Biochemist: A tyrosine stands out at this site, on a loop between helices of Cx9C motif-containing protein 4 from Phasianidae.

The target sequence is: MSQKDPCQKQACEIQKCLQANNYVESKCEAVLREMRKCCARYPKGRSICCSGFEKEEREKRKATSEGIPPPPQ

The starting antibody Fv is: VH: EVQLVQSGAEVKKPGSSVKVSCKASGGTGRPVEYSWVRQAPGQGLEWMGGILQIIGMANYAQKFQGRVTITADESTSTAYMELSSLRSEDTAVYYCARVTVKNGKRKESWGQGTLVTVSS VL: NFMLTQPHSVSESPGKTVTISCTRSSGSIGSEFVYWYQQRPGSAPTTVIYRNTERHSGVPDRFSGSIDSSSNSASLTISGLKTEDEADYYCQSYEDDSLEAVFGGGTKLTVL

Co-folded model of the target and the binder:
Amino acid sequence: MSQKDPCQKQACEIQKCLQANNYVESKCEAVLREMRKCCARYPKGRSICCSGFEKEEREKRKATSEGIPPPPQ
Amino acid sequence: EVQLVQSGAEVKKPGSSVKVSCKASGGTGRPVEYSWVRQAPGQGLEWMGGILQIIGMANYAQKFQGRVTITADESTSTAYMELSSLRSEDTAVYYCARVTVKNGKRKESWGQGTLVTVSS
Amino acid sequence: NFMLTQPHSVSESPGKTVTISCTRSSGSIGSEFVYWYQQRPGSAPTTVIYRNTERHSGVPDRFSGSIDSSSNSASLTISGLKTEDEADYYCQSYEDDSLEAVFGGGTKLTVL
């Protein structure tokens, strides 16, 4: 029954990486990148785990369509 | 020194929803995660879900998937847990826990608990 | 899914040492971190041990956590028992390859 969220495996790896590395995001860039790739495949709320990444993607598209570079993280 | 204050006890009818708040005050450190755990009368602890607020990623126990929503508002230092379609077996004390990090050190604080009673 | 099994209760005299076990029913206890929580009657839980062996700030060094791969279990050991240690103790770990936290059933410690 763990197959309901299509990006659950990636979400799990992010959580475990952050918890193991005292929540230092730079030590978890590879797993964050894999999550963004998964979330790109399941847009528009098709993955509950992706809600934060969908907001981040909307901010990037808004900046790009206005000719403004994406904000730094 | 960090204090987590949860919203007050609630009495709800079956089929309704409840939204419990958890407000942090005082202390230092970067808030990174909230978790919600419940405890039915005379029972043990049960994990409901959490949110890794630094990346906005919420995760839920499979048992509650579809009925629970967990959010965090950084501007007010408040986390929320909403549970819908309440049943009598949802009667429990609901606890929030919050993790902060400062100088590489992790600290976890717990709220006082919120009793939610579901009865006709 | 796996279960974490704890004894329902343990008791011991002040000044002595008690060990509370937490046995994983399937998969390896070492595959995910184990956490320990204390809950005194009428109170919220507090965190005692995180990541198998690390004491949370403010926790006396007479509390220690350990992992035993041969019995597939984690243990919380409390030496120099005091009456204020009387509480329920829960272990917790995570499912492999998921975000689901699993709690043990809890152990009531009585200090006689």

Numbering each chain sequentially, how do they meet?

Structural biologist: That is target Tyr23, surrounded by heavy-chain Val32, Glu33, Leu52, Ile54, Val99 and Val101. Light-chain loops lie along the target helix from Cys12 to Ala20. All structures and binding outcomes here are computed predictions, with no laboratory measurement behind them.

Biochemist: What does heavy-chain R106G do?

Structural biologist: It is predicted to be tolerated, leaving the start as the incumbent. Arginine only grazes target Tyr23, and glycine grazes Asn22, so there seems little to lose.

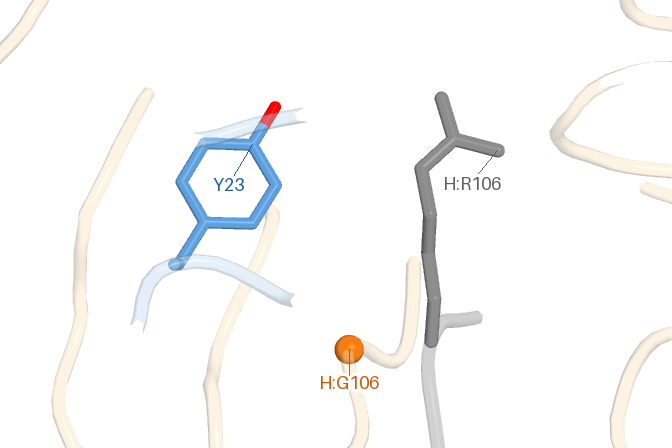
Heavy-chain R106G beside target Tyr23, with the old side chain gray, the new orange and the target blue. The close-ups each come from a single predicted structure, whose polar contacts are dashed; a bond that most other predictions lack is treated as absent in the text.

Biochemist: And heavy-chain V32Y + light-chain D97F?

Structural biologist: The prediction is neutral, and neither is kept. Tyrosine rests against target Tyr23 as valine does, while heavy-chain Leu52 loses that contact. Phenylalanine, like aspartate, merely skims target Cys12 and Lys16.

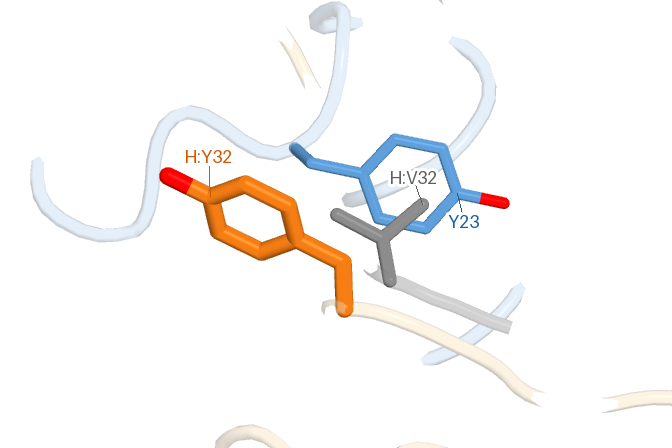
Heavy-chain V32Y with target Tyr23.

Biochemist: How does heavy-chain M57L fare?

Structural biologist: It is predicted to be advantageous and becomes the incumbent. Leucine keeps methionine's contact with target Ala11 and adds Cys49, so a branched side chain may fit this nonpolar patch better. Heavy-chain Ile54 trades packing against target Leu18 and Glu25 for a backbone hydrogen bond to Lys60, and heavy-chain Arg106 bonds to target Gln19's backbone.

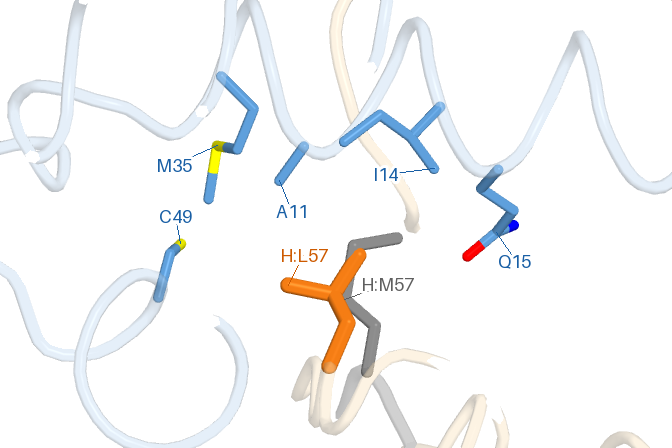
Heavy-chain M57L among target Ala11, Ile14, Gln15, Met35 and Cys49.

Biochemist: What about heavy-chain V99W + light-chain D97N?

Structural biologist: That design is predicted to be severely damaging and is dropped. Tryptophan still meets target Tyr23, and asparagine gains a hydrogen bond to Lys16. However, the pose shifts, and heavy-chain Glu33 and Leu52 lose interactions with target Tyr23. Crowding by tryptophan is plausible, though the two changes cannot be separated.

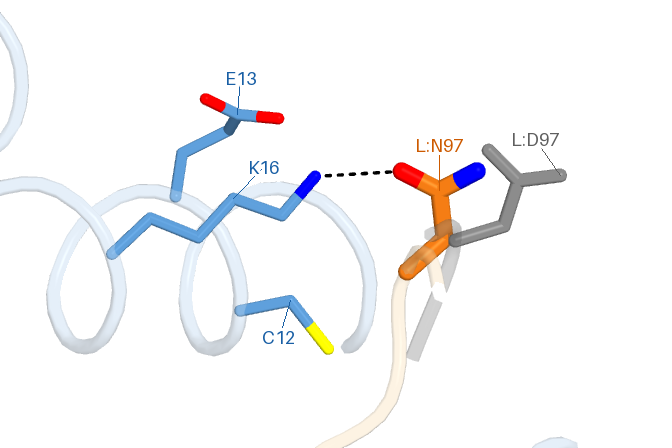
Light-chain D97N near target Cys12, Glu13 and Lys16.

Biochemist: And heavy-chain G56H?

Structural biologist: It is predicted to be damaging, so glycine stays. Histidine lies against target Gly52 and Glu56, but glycine's backbone hydrogen bond with Phe53 disappears, as do the bonds from heavy-chain Ile54 and Arg106. In this pose, accommodating the ring probably disturbs a close backbone fit.

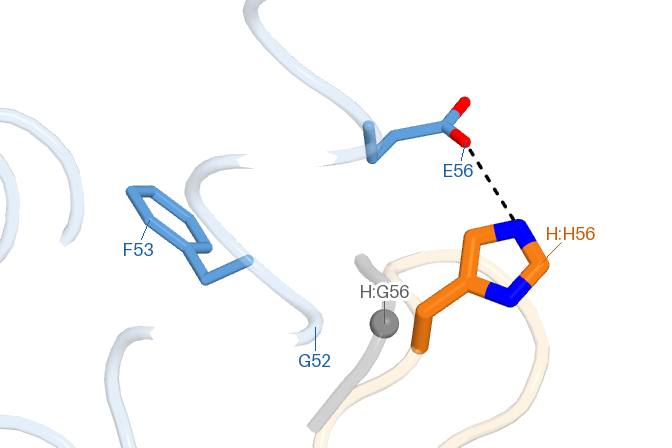
Heavy-chain G56H with target Gly52, Phe53 and Glu56.

Biochemist: What happens with heavy-chain G104H?

Structural biologist: Here histidine is predicted to be tolerated, and the incumbent stands. Both residues hydrogen-bond to target Asn22 through their backbone, which may explain why the side chain matters little.

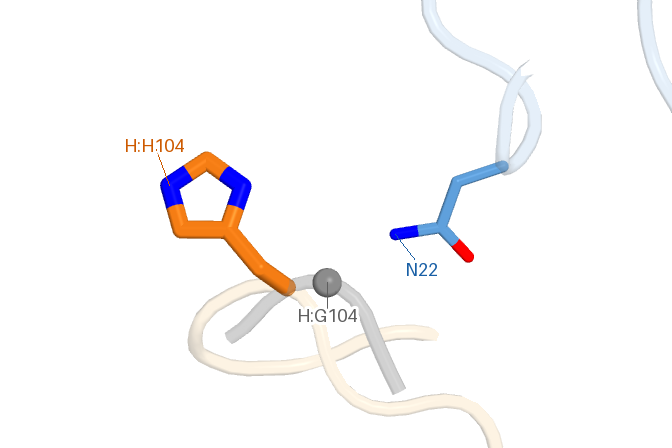
Heavy-chain G104H beside target Asn22.

Biochemist: How about heavy-chain V101S + K105E?

Structural biologist: Predicted to be advantageous, the pair joins the incumbent. Serine retains valine's contact with target Tyr23, adds Val24 and hydrogen-bonds to Asn22's backbone; a small hydroxyl seems suited to this loop. Glutamate just brushes target Asn22, whereas lysine has no consistent partner. The pose also shifts: heavy-chain Ile55 pairs backbones with target Phe53, and heavy-chain Arg30 loses its salt bridge to target Glu25. Neither change can take sole credit.

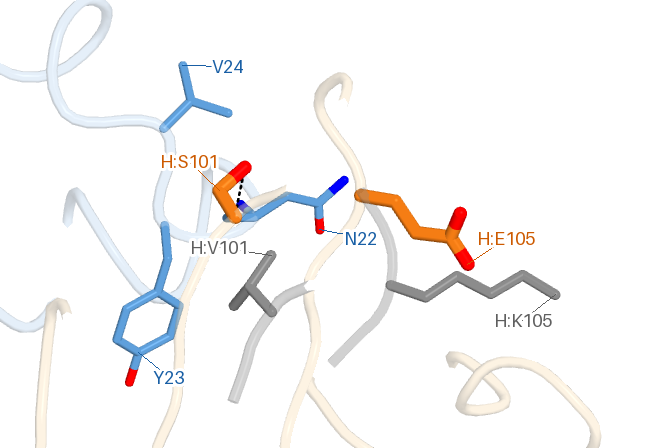
Heavy-chain V101S + K105E with target Asn22, Tyr23 and Val24.

Biochemist: And light-chain F33Y?

Structural biologist: Predicted binding is about the same, so phenylalanine remains. Either ring lies over target Gln19 and Ala20, and the added hydroxyl finds no evident partner.

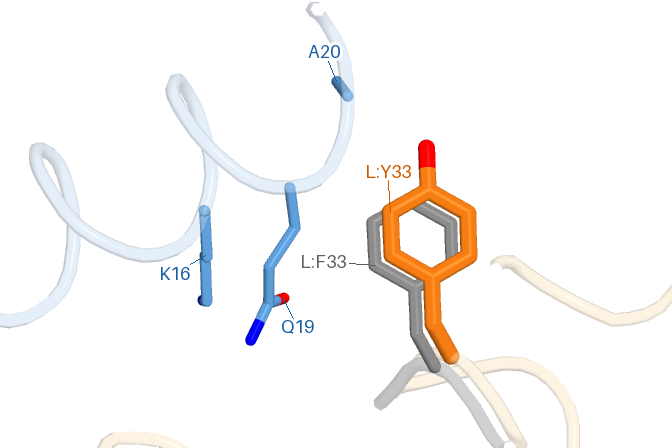
Light-chain F33Y near target Lys16, Gln19 and Ala20.

Biochemist: What does heavy-chain L52F do?

Structural biologist: The change is predicted to be damaging and is set aside. Phenylalanine keeps leucine's contact with target Gln15 and reaches Leu18. Yet heavy-chain Glu33 loses its hydrogen bond to target Gln15, and light-chain Arg51 comes away from target Gln19 and Ala20. The bulkier ring may unsettle the surrounding fit.

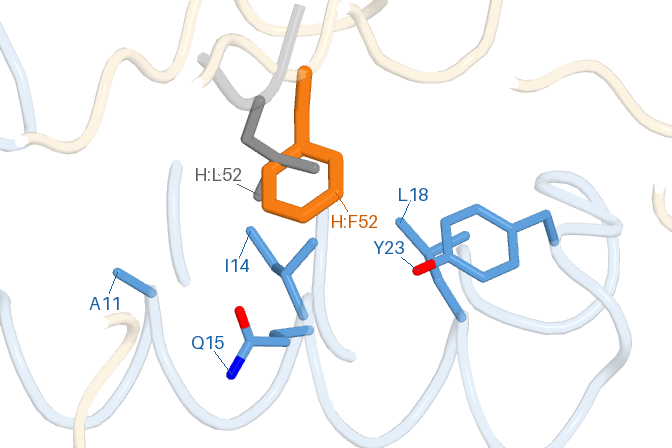
Heavy-chain L52F among target Ala11, Ile14, Gln15, Leu18 and Tyr23.

Biochemist: And heavy-chain E33L?

Structural biologist: It is predicted to be tolerated, without displacing the incumbent. Leucine gives up glutamate's hydrogen bonds to target Gln15 and Tyr23 but still presses against the tyrosine. A new salt bridge between light-chain Asp97 and target Lys16 may compensate.

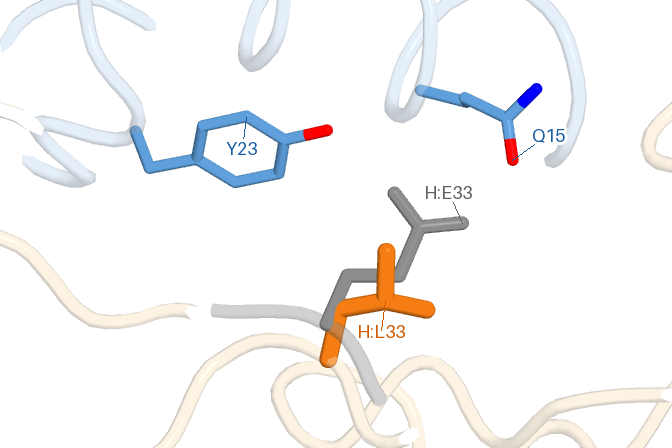
Heavy-chain E33L with target Gln15 and Tyr23.

Biochemist: How does heavy-chain G56K compare?

Structural biologist: Lysine is predicted to be tolerated, though it is not kept. It settles against target Gly52, which glycine hardly reaches. Heavy-chain Ile55 loses its backbone bond while Arg30 regains its salt bridge. Lysine's flexibility, or the shifted pose, could explain the difference from histidine.

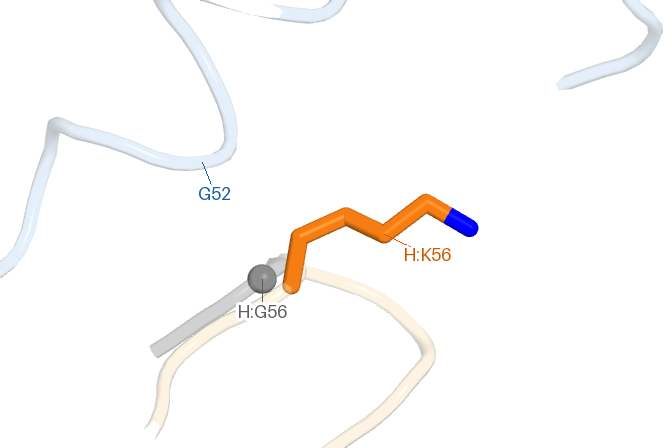
Heavy-chain G56K beside target Gly52.

Biochemist: What about heavy-chain P31A + light-chain E32R?

Structural biologist: Together they are predicted to be advantageous, giving a new incumbent. Alanine touches target Glu25, where proline makes no lasting contact. Arginine forfeits glutamate's salt bridge to target Lys16, but lies alongside that lysine and hydrogen-bonds to Gln15 and Gln19. Light-chain Asp96 adds a backbone bond to target Lys16. Arginine's long reach and donor groups plausibly suit the glutamines, although alanine may contribute too.

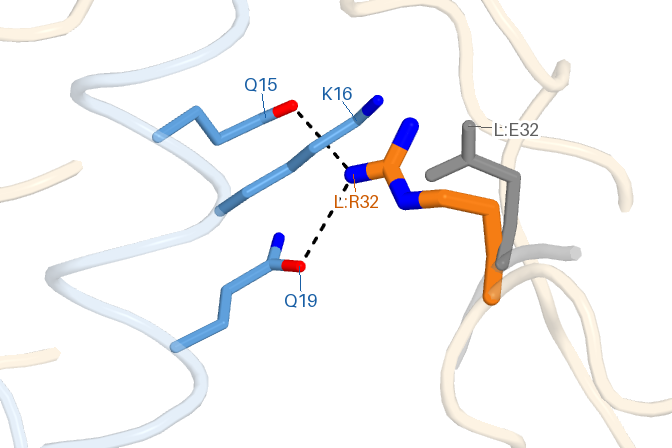
Light-chain E32R with target Gln15, Lys16 and Gln19.

Biochemist: And light-chain F33M + D97A?

Structural biologist: The predicted effect is neutral, so neither carries forward. Methionine keeps the ring's contact with target Ala20 but loses Gln19. Alanine's backbone bonds to target Gln8, which aspartate only skims, along with Gln3 and Cys12. Loss and gain may cancel.

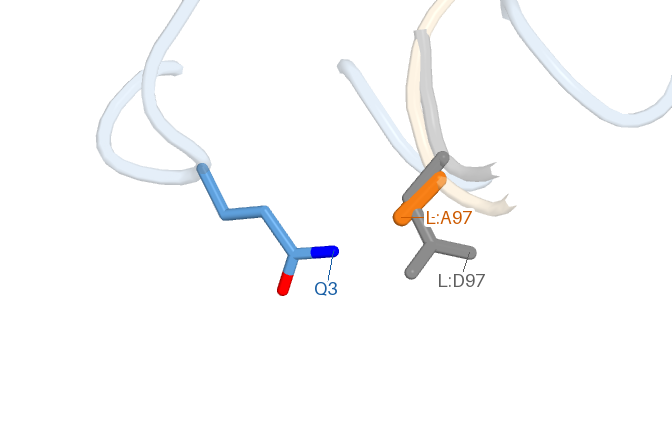
Light-chain D97A near target Gln3.

Biochemist: What happens with heavy-chain G104A?

Structural biologist: Alanine is predicted to be tolerated, and the incumbent holds. The backbone hydrogen bond to target Asn22 persists, just as with histidine.

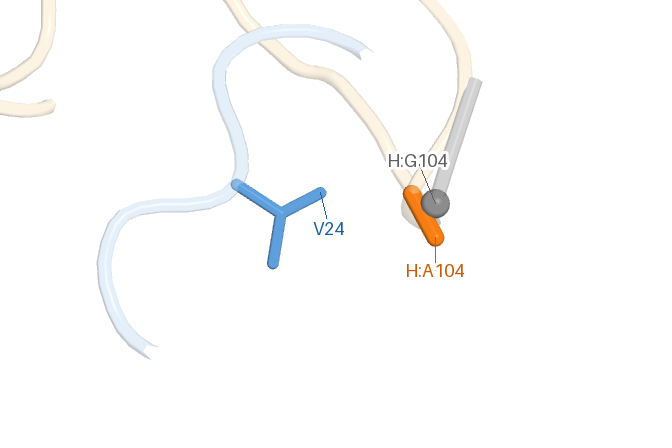
Heavy-chain G104A near target Val24.

Biochemist: And heavy-chain T100D?

Structural biologist: No appreciable difference is predicted, so threonine stays. Both residues sit at the fringe of target Asn22 and Tyr23. Heavy-chain Glu74 approaches the similarly charged target Glu56 without apparent cost.

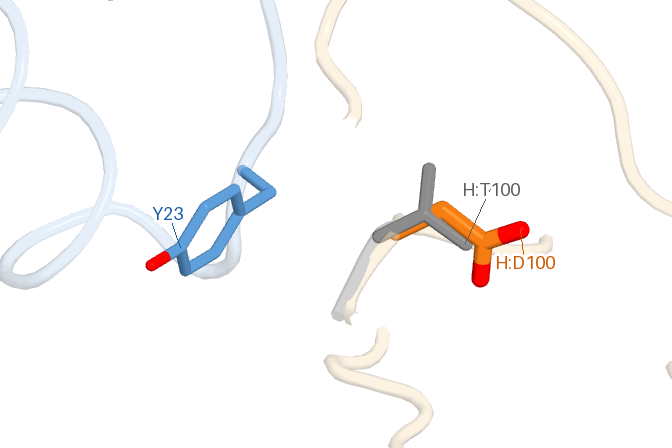
Heavy-chain T100D beside target Tyr23.

Biochemist: Which design comes out best overall?

Structural biologist: The one carrying heavy-chain P31A + M57L + V101S + K105E and light-chain E32R. Its predicted binding is far better than the start's, and its interface is modelled with confidence.

Its sequence is: VH: EVQLVQSGAEVKKPGSSVKVSCKASGGTGRAVEYSWVRQAPGQGLEWMGGILQIIGLANYAQKFQGRVTITADESTSTAYMELSSLRSEDTAVYYCARVTSKNGERKESWGQGTLVTVSS VL: NFMLTQPHSVSESPGKTVTISCTRSSGSIGSRFVYWYQQRPGSAPTTVIYRNTERHSGVPDRFSGSIDSSSNSASLTISGLKTEDEADYYCQSYEDDSLEAVFGGGTKLTVL

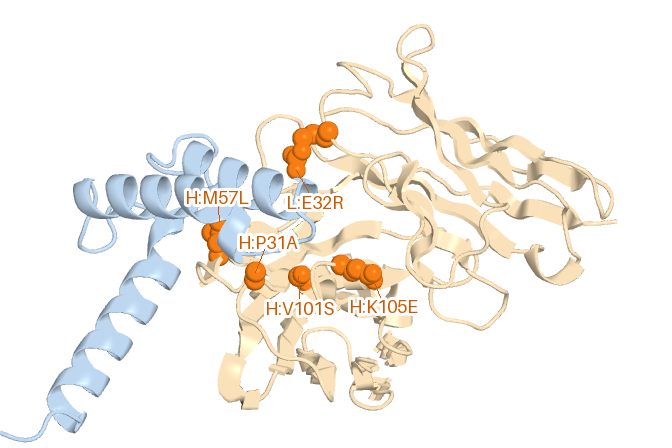
The whole final complex, with the target pale blue, the binder pale orange and side chains that differ from the start as orange spheres.

Biochemist: So what does this target want from a binder?

Structural biologist: Around target Tyr23, the predictions favor compact side chains: heavy-chain Val99 for packing and Ser101 for bonding to the loop's backbone. Heavy-chain position 33 accepts glutamate or leucine, while 104 works through its backbone and takes glycine, alanine or histidine.

They also favor branched aliphatic residues at heavy-chain 52, 54, 55 and 57, covering target Ala11, Ile14, Leu32 and Cys49. Heavy-chain Arg30 and Ala31 meet target Glu25. Along the target helix bearing Gln15 and Gln19, the favored design offers hydrogen bonds from light-chain Arg32 and Tyr94, with nonpolar packing from light-chain Phe33 and Leu99.

Preferences drawn from paired changes remain tentative. What the predictions discourage is bulky rings where the fit appears close: phenylalanine at heavy-chain 52, histidine at 56 and probably tryptophan at 99.